The target was a bacterial glucose 1-dehydrogenase, an enzyme that oxidizes glucose using a nicotinamide cofactor.

Target sequence: MFLKGKTALVTGATGGLGVAECEALAREGADVLMLDIKEGGKAAEIQARLPAGAGRLTFVHCDLADCAAAQALARRLDGEAGGIDILVNNAAINPLKPIDGYDLAEWDRVQAINAKAAVALAQACVPSMKRKGWGQIVNICSVTLNGGWSDFTAYVGSKGTLLGLTRAMARELGRFGIRVNAVSPGAIPTPLEREVWGDRLETYEKFLLDRQALKFRGSPEDIANAILFLVSDKARFITGQNLTVDGGWWMH

Starting binder: SFLERMADRMDSMMEEYDRLEEAGDPDDDEELERIERELDNGMFQFDEIVQQYPSPEDEEEIDRQLEN

A model of the two together, with the target as the first chain:
Amino acid sequence: MFLKGKTALVTGATGGLGVAECEALAREGADVLMLDIKEGGKAAEIQARLPAGAGRLTFVHCDLADCAAAQALARRLDGEAGGIDILVNNAAINPLKPIDGYDLAEWDRVQAINAKAAVALAQACVPSMKRKGWGQIVNICSVTLNGGWSDFTAYVGSKGTLLGLTRAMARELGRFGIRVNAVSPGAIPTPLEREVWGDRLETYEKFLLDRQALKFRGSPEDIANAILFLVSDKARFITGQNLTVDGGWWMH
Amino acid sequence: SFLERMADRMDSMMEEYDRLEEAGDPDDDEELERIERELDNGMFQFDEIVQQYPSPEDEEEIDRQLEN
Repeated sequence: MFLKGKTALVTGATGGLGVAECEALAREGADVLMLDIKEGGKAAEIQARLPAGAGRLTFVHCDLADCAAAQALARRLDGEAGGIDILVNNAAINPLKPIDGYDLAEWDRVQAINAKAAVALAQACVPSMKRKGWGQIVNICSVTLNGGWSDFTAYVGSKGTLLGLTRAMARELGRFGIRVNAVSPGAIPTPLEREVWGDRLETYEKFLLDRQALKFRGSPEDIANAILFLVSDKARFITGQNLTVDGGWWMH
Repeated sequence: SFLERMADRMDSMMEEYDRLEEAGDPDDDEELERIERELDNGMFQFDEIVQQYPSPEDEEEIDRQLEN
């Protein structure tokens, strides 16, 4: 358990990737603050799977569309925890519309949740990280930055902003012992994927895996393991990078 | 549903791809490449949707967002 004594703040914490991220961090000993709009019993479910001595998971309701309120909440949590050491910006939304179909309020909401919130939360966490001389920020980006998909412009733009923030914060904060990196997940199975494809799932997976260099499906745990590596001392010389974890699906 | 129709279209393209590949006619090479590109785009789009909406309960929300 290499994260004993650390506190992690994870956004989008009750979604498919978020649950695995929180579980992995807590399994290594970190206390995990799970920020999301809906808990659905997830903190208790994860806690029940953990061994004795693992970190404690705590659900905290937070709507990241209100970045000022989210920042105030994160500053309070930082003070209560004695400093947040690991920030994982995992929350995102993707309303699917052509470029001329977004109203600007909807557009602003995407940028707020996916990108501005990462700034607001970093502003809450960075002062304590500076005082400790240690901190890790991981931003969840997307392989869609490498393509250019129809109906994704608000989302892709926000992930581009998050990638730029990753690099800028890494440059600024490195001298304080704070590292800032991104992870871009590939095609990770979900219950809805299985439901939609049903008996055709094997055929779909055949074509997906023909595109991947690694000939097996990834999992949320593969993303979580990349985060564990990036926040570990084994990654001490890695900052400002975007690590694509996609089985070799989309290389750049 | 939107996702079911997307999956139906991709499934048809996958069947056509397999048929042309099995035939092995070099005159089909351009069509195979076209189908591969469309399947790549479809798989990326499908995956991004189901990453954001991972539960079967989300299918009605996806339809509201995309059924115009």

The site on the target included a helical stretch from P191 to R211, aromatic loop residues such as W149, F152 and W249, and the polar S142 and Y155. The binder had 68 residues in three helices and served as the first incumbent, the design each mutant was compared with. Structures were computed, and every verdict on binding was a prediction from a modeled interface, not a measurement.

## Mutant 1

A7F, F46Y and Q52H together made a far poorer predicted binder. No reliable pose emerged. In the incumbent, A7 and F46 both lay against target W197, and Q52 hydrogen-bonded to the backbone of target N94. Crowding near W197 was one possible cause.

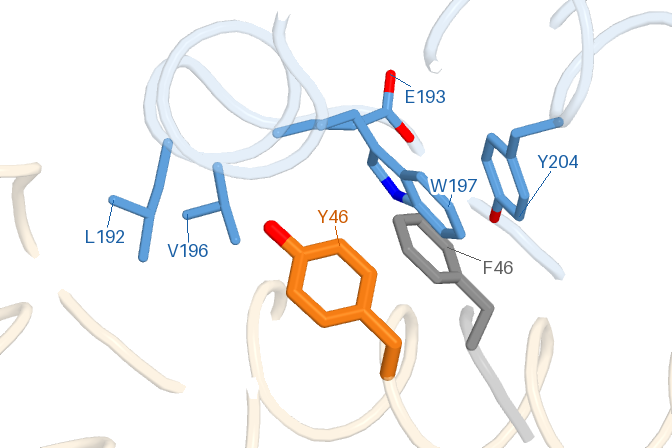
F46Y near target E193, V196 and W197, with the old side chain gray, the new one orange and target residues blue, as in all close-ups. The close-ups each come from a single predicted structure, whose polar contacts are dashed; the text counts only contacts that most of the models share.

## Mutant 2

The mutant carrying F44V, D47W and P54Q scored below the incumbent, and its placement was uncertain. F44 had nestled among target V143, W149, W249 and W250, D47 against A187 and W249, and P54 against T190. Valine may have underfilled its pocket, or tryptophan overfilled the neighboring space.

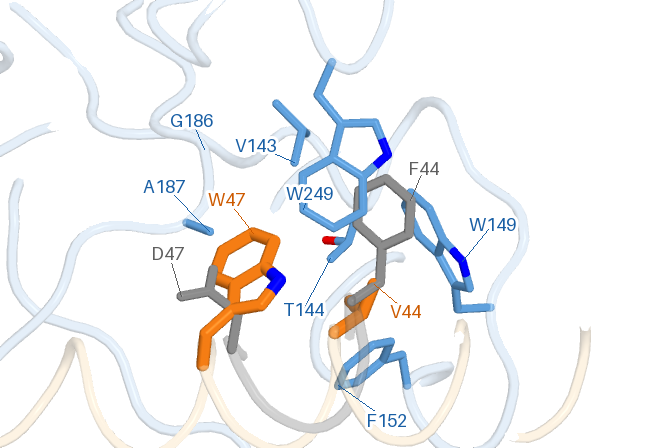
D47W and F44V near target V143, W149, A187 and W249.

## Mutant 3

M43Y with Y53L was far inferior by the score and could not be placed reliably. Y53 had only grazed the target, whereas M43 had packed on target Y204, F207 and L208. A rigid ring may have suited that patch less than flexible methionine.

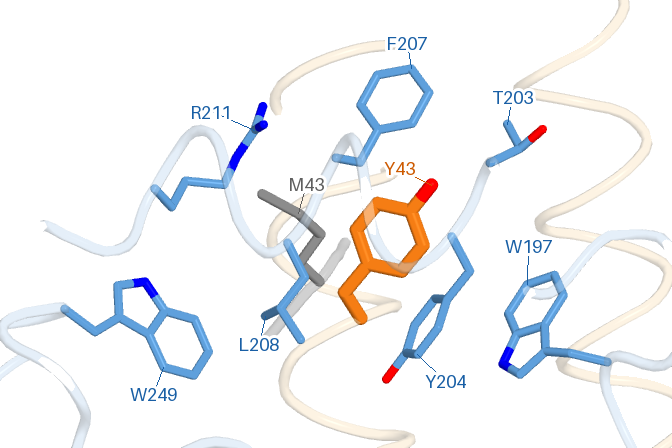
M43Y near target Y204, F207 and L208.

## Mutant 4

F44M and S55N gave a better predicted binder, which became the incumbent. M44 kept target V143, W149 and W249, dropped W250, and reached T144 and F152, suggesting that a flexible hydrophobic chain fitted this pocket well. Position 55 remained peripheral, and binder Q51 stopped packing on target I188. Neither swap was tested alone.

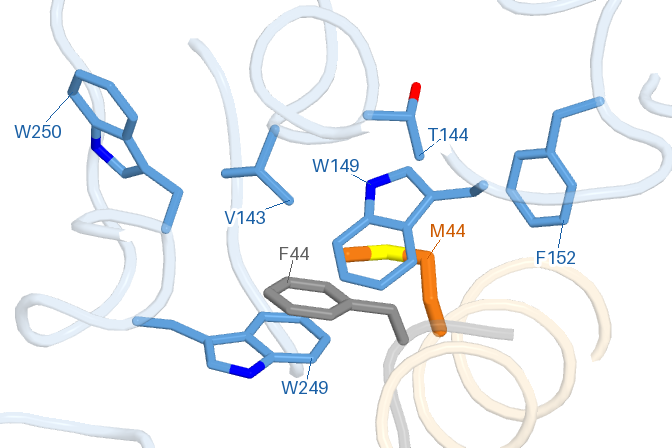
F44M among target V143, T144, W149, F152, W249 and W250.

## Mutant 5

With A7G, F46R and P54K, the mutant scored far below the incumbent and had no dependable pose. The swaps removed a methyl group beside target W197, put a charge where F46 had met V196 and W197, and replaced the proline on T190. Any of these could have mattered.

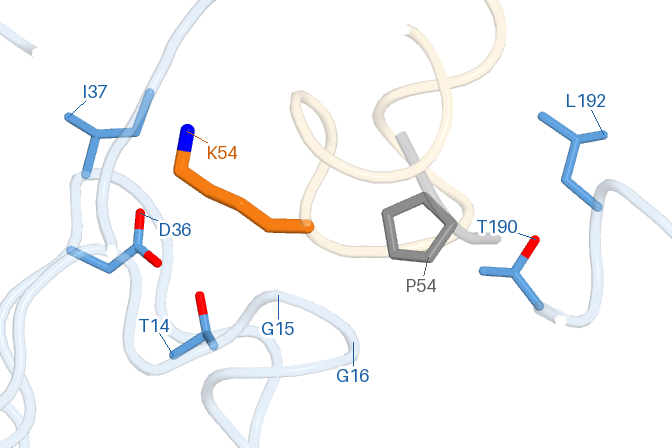
P54K, laid onto the earlier design's pose, near target G16, T190 and L192.

## Mutant 6

P54L plus P56N made a much poorer predicted binder. L54 kept target T190, but its backbone hydrogen bond moved from target L192 to G16. N56 lost the proline's packing on target P191 and E195, and binder Q51 lost its bond to the target I188 backbone. The prolines may have held this turn in register.

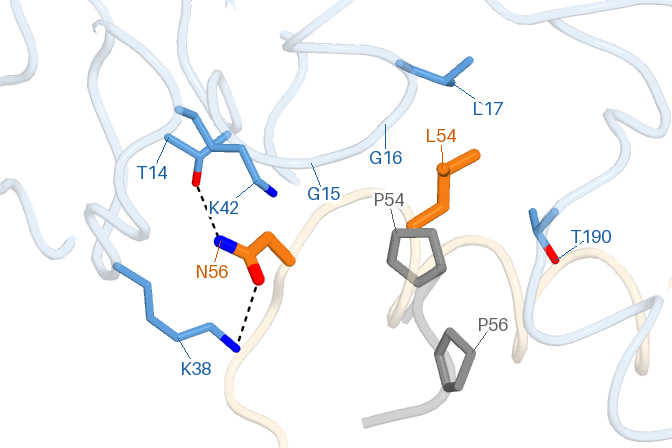
P54L and P56N near target G15, G16, L17 and T190.

## Mutant 7

Combining M14E, E48G and I62T left the mutant far inferior by the score, with no trustworthy pose. I62 had been marginal, but M14 had covered target W197, T203, Y204 and F207, and E48 had hydrogen-bonded to target S142 and Y155. Charging a hydrophobic contact and deleting a polar anchor were both plausible costs.

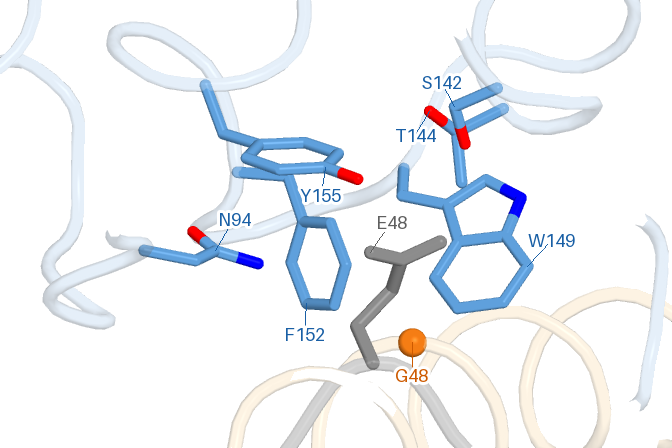
E48G near target S142, T144, F152 and Y155.

## Mutant 8

A7V, D18E and N41Q scored above the incumbent, and all three were carried forward. V7 added target V196 to the existing W197 contact. E18 preserved the salt bridge to target K206. Q41 kept the hydrogen bond to the target S150 backbone and gained packing on W149 and S150. Slightly larger side chains seemed to fill space without disturbing these pairings.

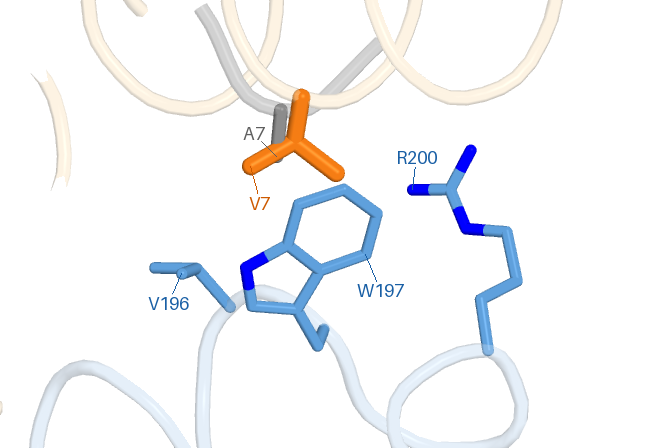
A7V beside target V196, W197 and R200.

## Mutant 9

Q41V, D47N and N68E scored about level with the incumbent, which stayed. V41 retained target W149 but lost S150. N47 still touched target A187 while shedding a negative charge near E193, and position 68 remained off the interface. A gain and a loss may have canceled, or neither mattered much.

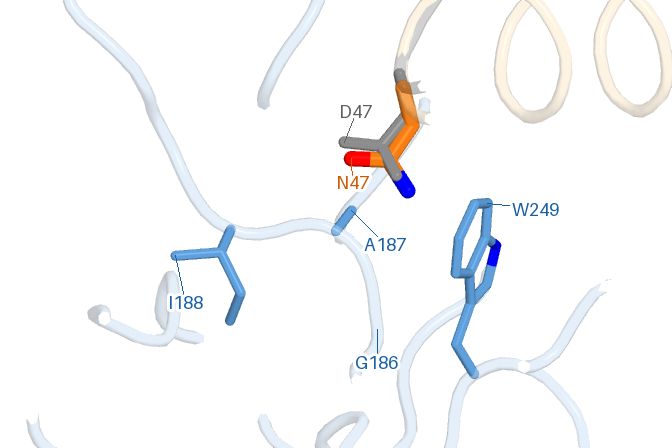
D47N near target G186, A187, I188 and W249.

## Mutant 10

The swaps D11Y, Y53I and P56R produced a far poorer predicted binder. Y11 spread over target W197, R200 and T203 but gave up the R200 salt bridge. I53 packed on target L192, and R56 traded packing on target P191 and E195 for a salt bridge to E195. The new contacts apparently did not repay the losses, which included binder M44's contact with target F152.

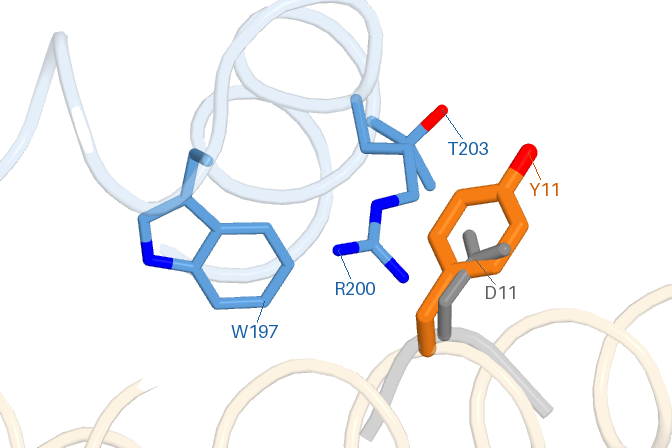
D11Y beside target W197, R200 and T203.

## Mutant 11

M44E and P56L together scored far below the incumbent. E44 stayed by the target's tryptophans but lost V143, T144 and F152, and binder Q41 let go of target S150. L56 kept the proline's partners. A carboxylate in a largely hydrophobic pocket was the likelier cost, although the proline's rigidity was also gone.

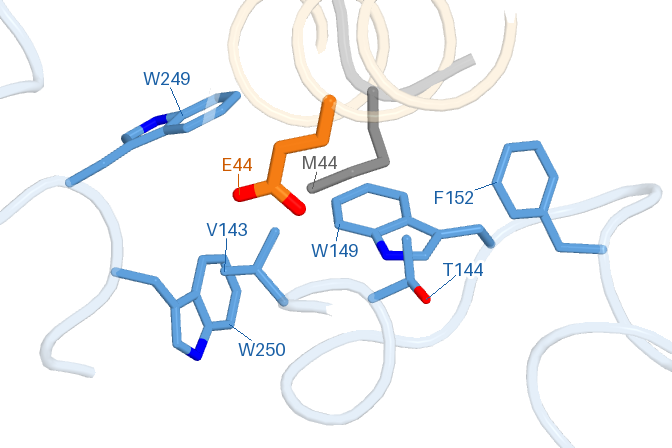
M44E near target V143, T144, W149, F152, W249 and W250.

## Mutant 12

The mutant with E36R, D40R and N55E was inferior by the score. R36 gained a salt bridge to target D210, but R40 replaced the salt bridge to target R211 with a like-charge encounter, a probable penalty. E55 stayed peripheral, while binder F46 lost target V196 and Y204.

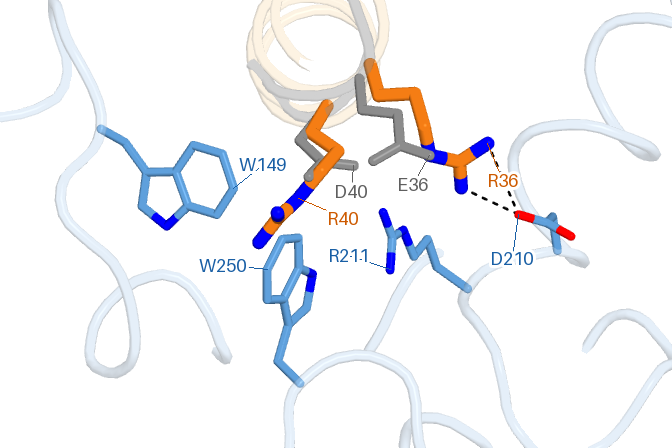
D40R and E36R near target W149, D210, R211 and W250.

## Mutant 13

E4R, D47S and V50T proved superior by the score and formed the next incumbent. Position 4, previously without a steady partner, now made a salt bridge to target E195 and packed on V196. S47 kept target A187 without the like charge near E193, while T50 kept L192 and lost E193. Binder P54 gained contacts with target G16 and T190. Since neutralizing position 47 had brought no net gain in mutant 9, the new salt bridge was a plausible contributor.

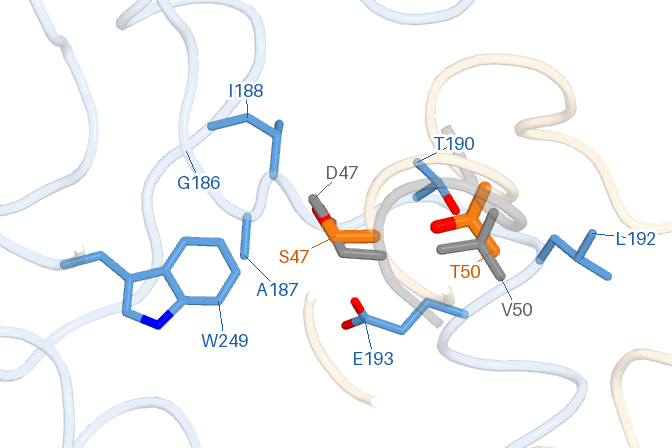
D47S and V50T near target A187, T190, L192 and E193.

## Mutant 14

Y17I, E36D and E59R yielded a much poorer predicted binder. I17 still met target F207, D36 gained a salt bridge to target R211, and R59 formed one with target E195. However, binder R4 lost both E195 and V196. The two arginines may have competed for one carboxylate, though the lost ring at position 17 could also have counted.

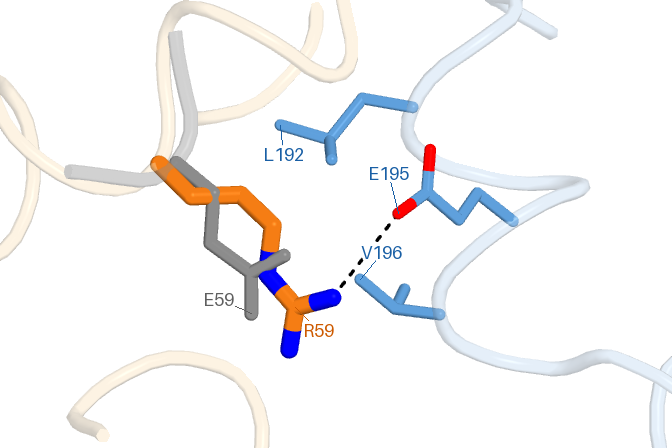
E59R near target L192, E195 and V196.

## Mutant 15

With V7D, M44W and F46W, the score fell far below the incumbent's and no convincing pose remained. V7 and F46 had shared target V196 and W197, and M44 had filled the pocket by W149. Aspartate probably suited that hydrophobic face badly, and either tryptophan may have been too bulky.

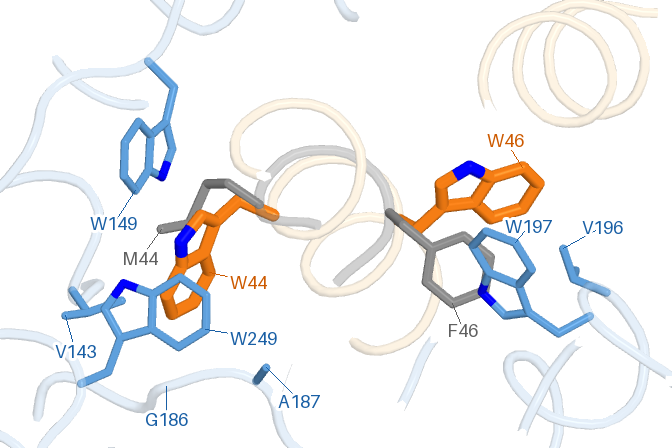
M44W and F46W near target V143, W149, V196, W197 and W249.

## The final design

Mutant 13 was the best overall, a far better predicted binder than the start, with a confidently modeled interface. It carried E4R, A7V, D18E, N41Q, F44M, D47S, V50T and S55N.

Final binder: SFLRRMVDRMDSMMEEYERLEEAGDPDDDEELERIERELDQGMMQFSEITQQYPNPEDEEEIDRQLEN

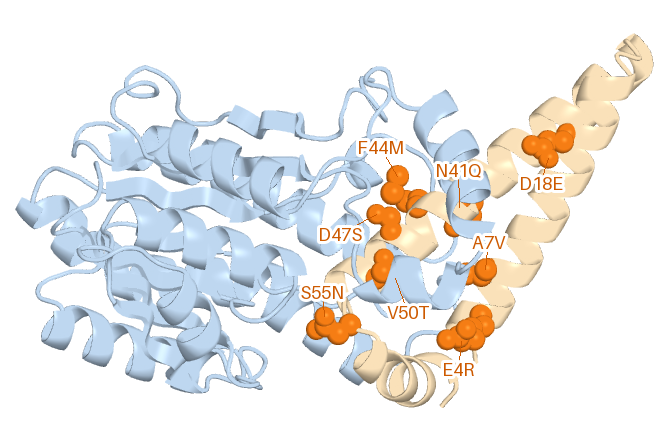
The final complex, with the target pale blue, the binder pale orange and side chains differing from the start as orange spheres.

Because swaps always came in groups, preferences at single positions remained inferences. The predictions favored a hydrophobic core on the first two helices: binder V7, M14, M43 and F46 against the target face spanning V196, W197, Y204 and F207, and flexible M44 in the pocket by V143, W149 and F152. Binder E48 supplied hydrogen bonds to target S142 and Y155, position 47 accepted a small neutral side chain, and prolines 54 and 56 sat against target T190 to E195.

Around that core, the predictions favored complementary charges: binder R4 for target E195, D8 and D11 for R200, E18 for K206, and D40 for R211. They disfavored mutants that put charges or larger rings into the hydrophobic core, replaced either proline, removed E48, or gained a new salt bridge at the expense of an existing one.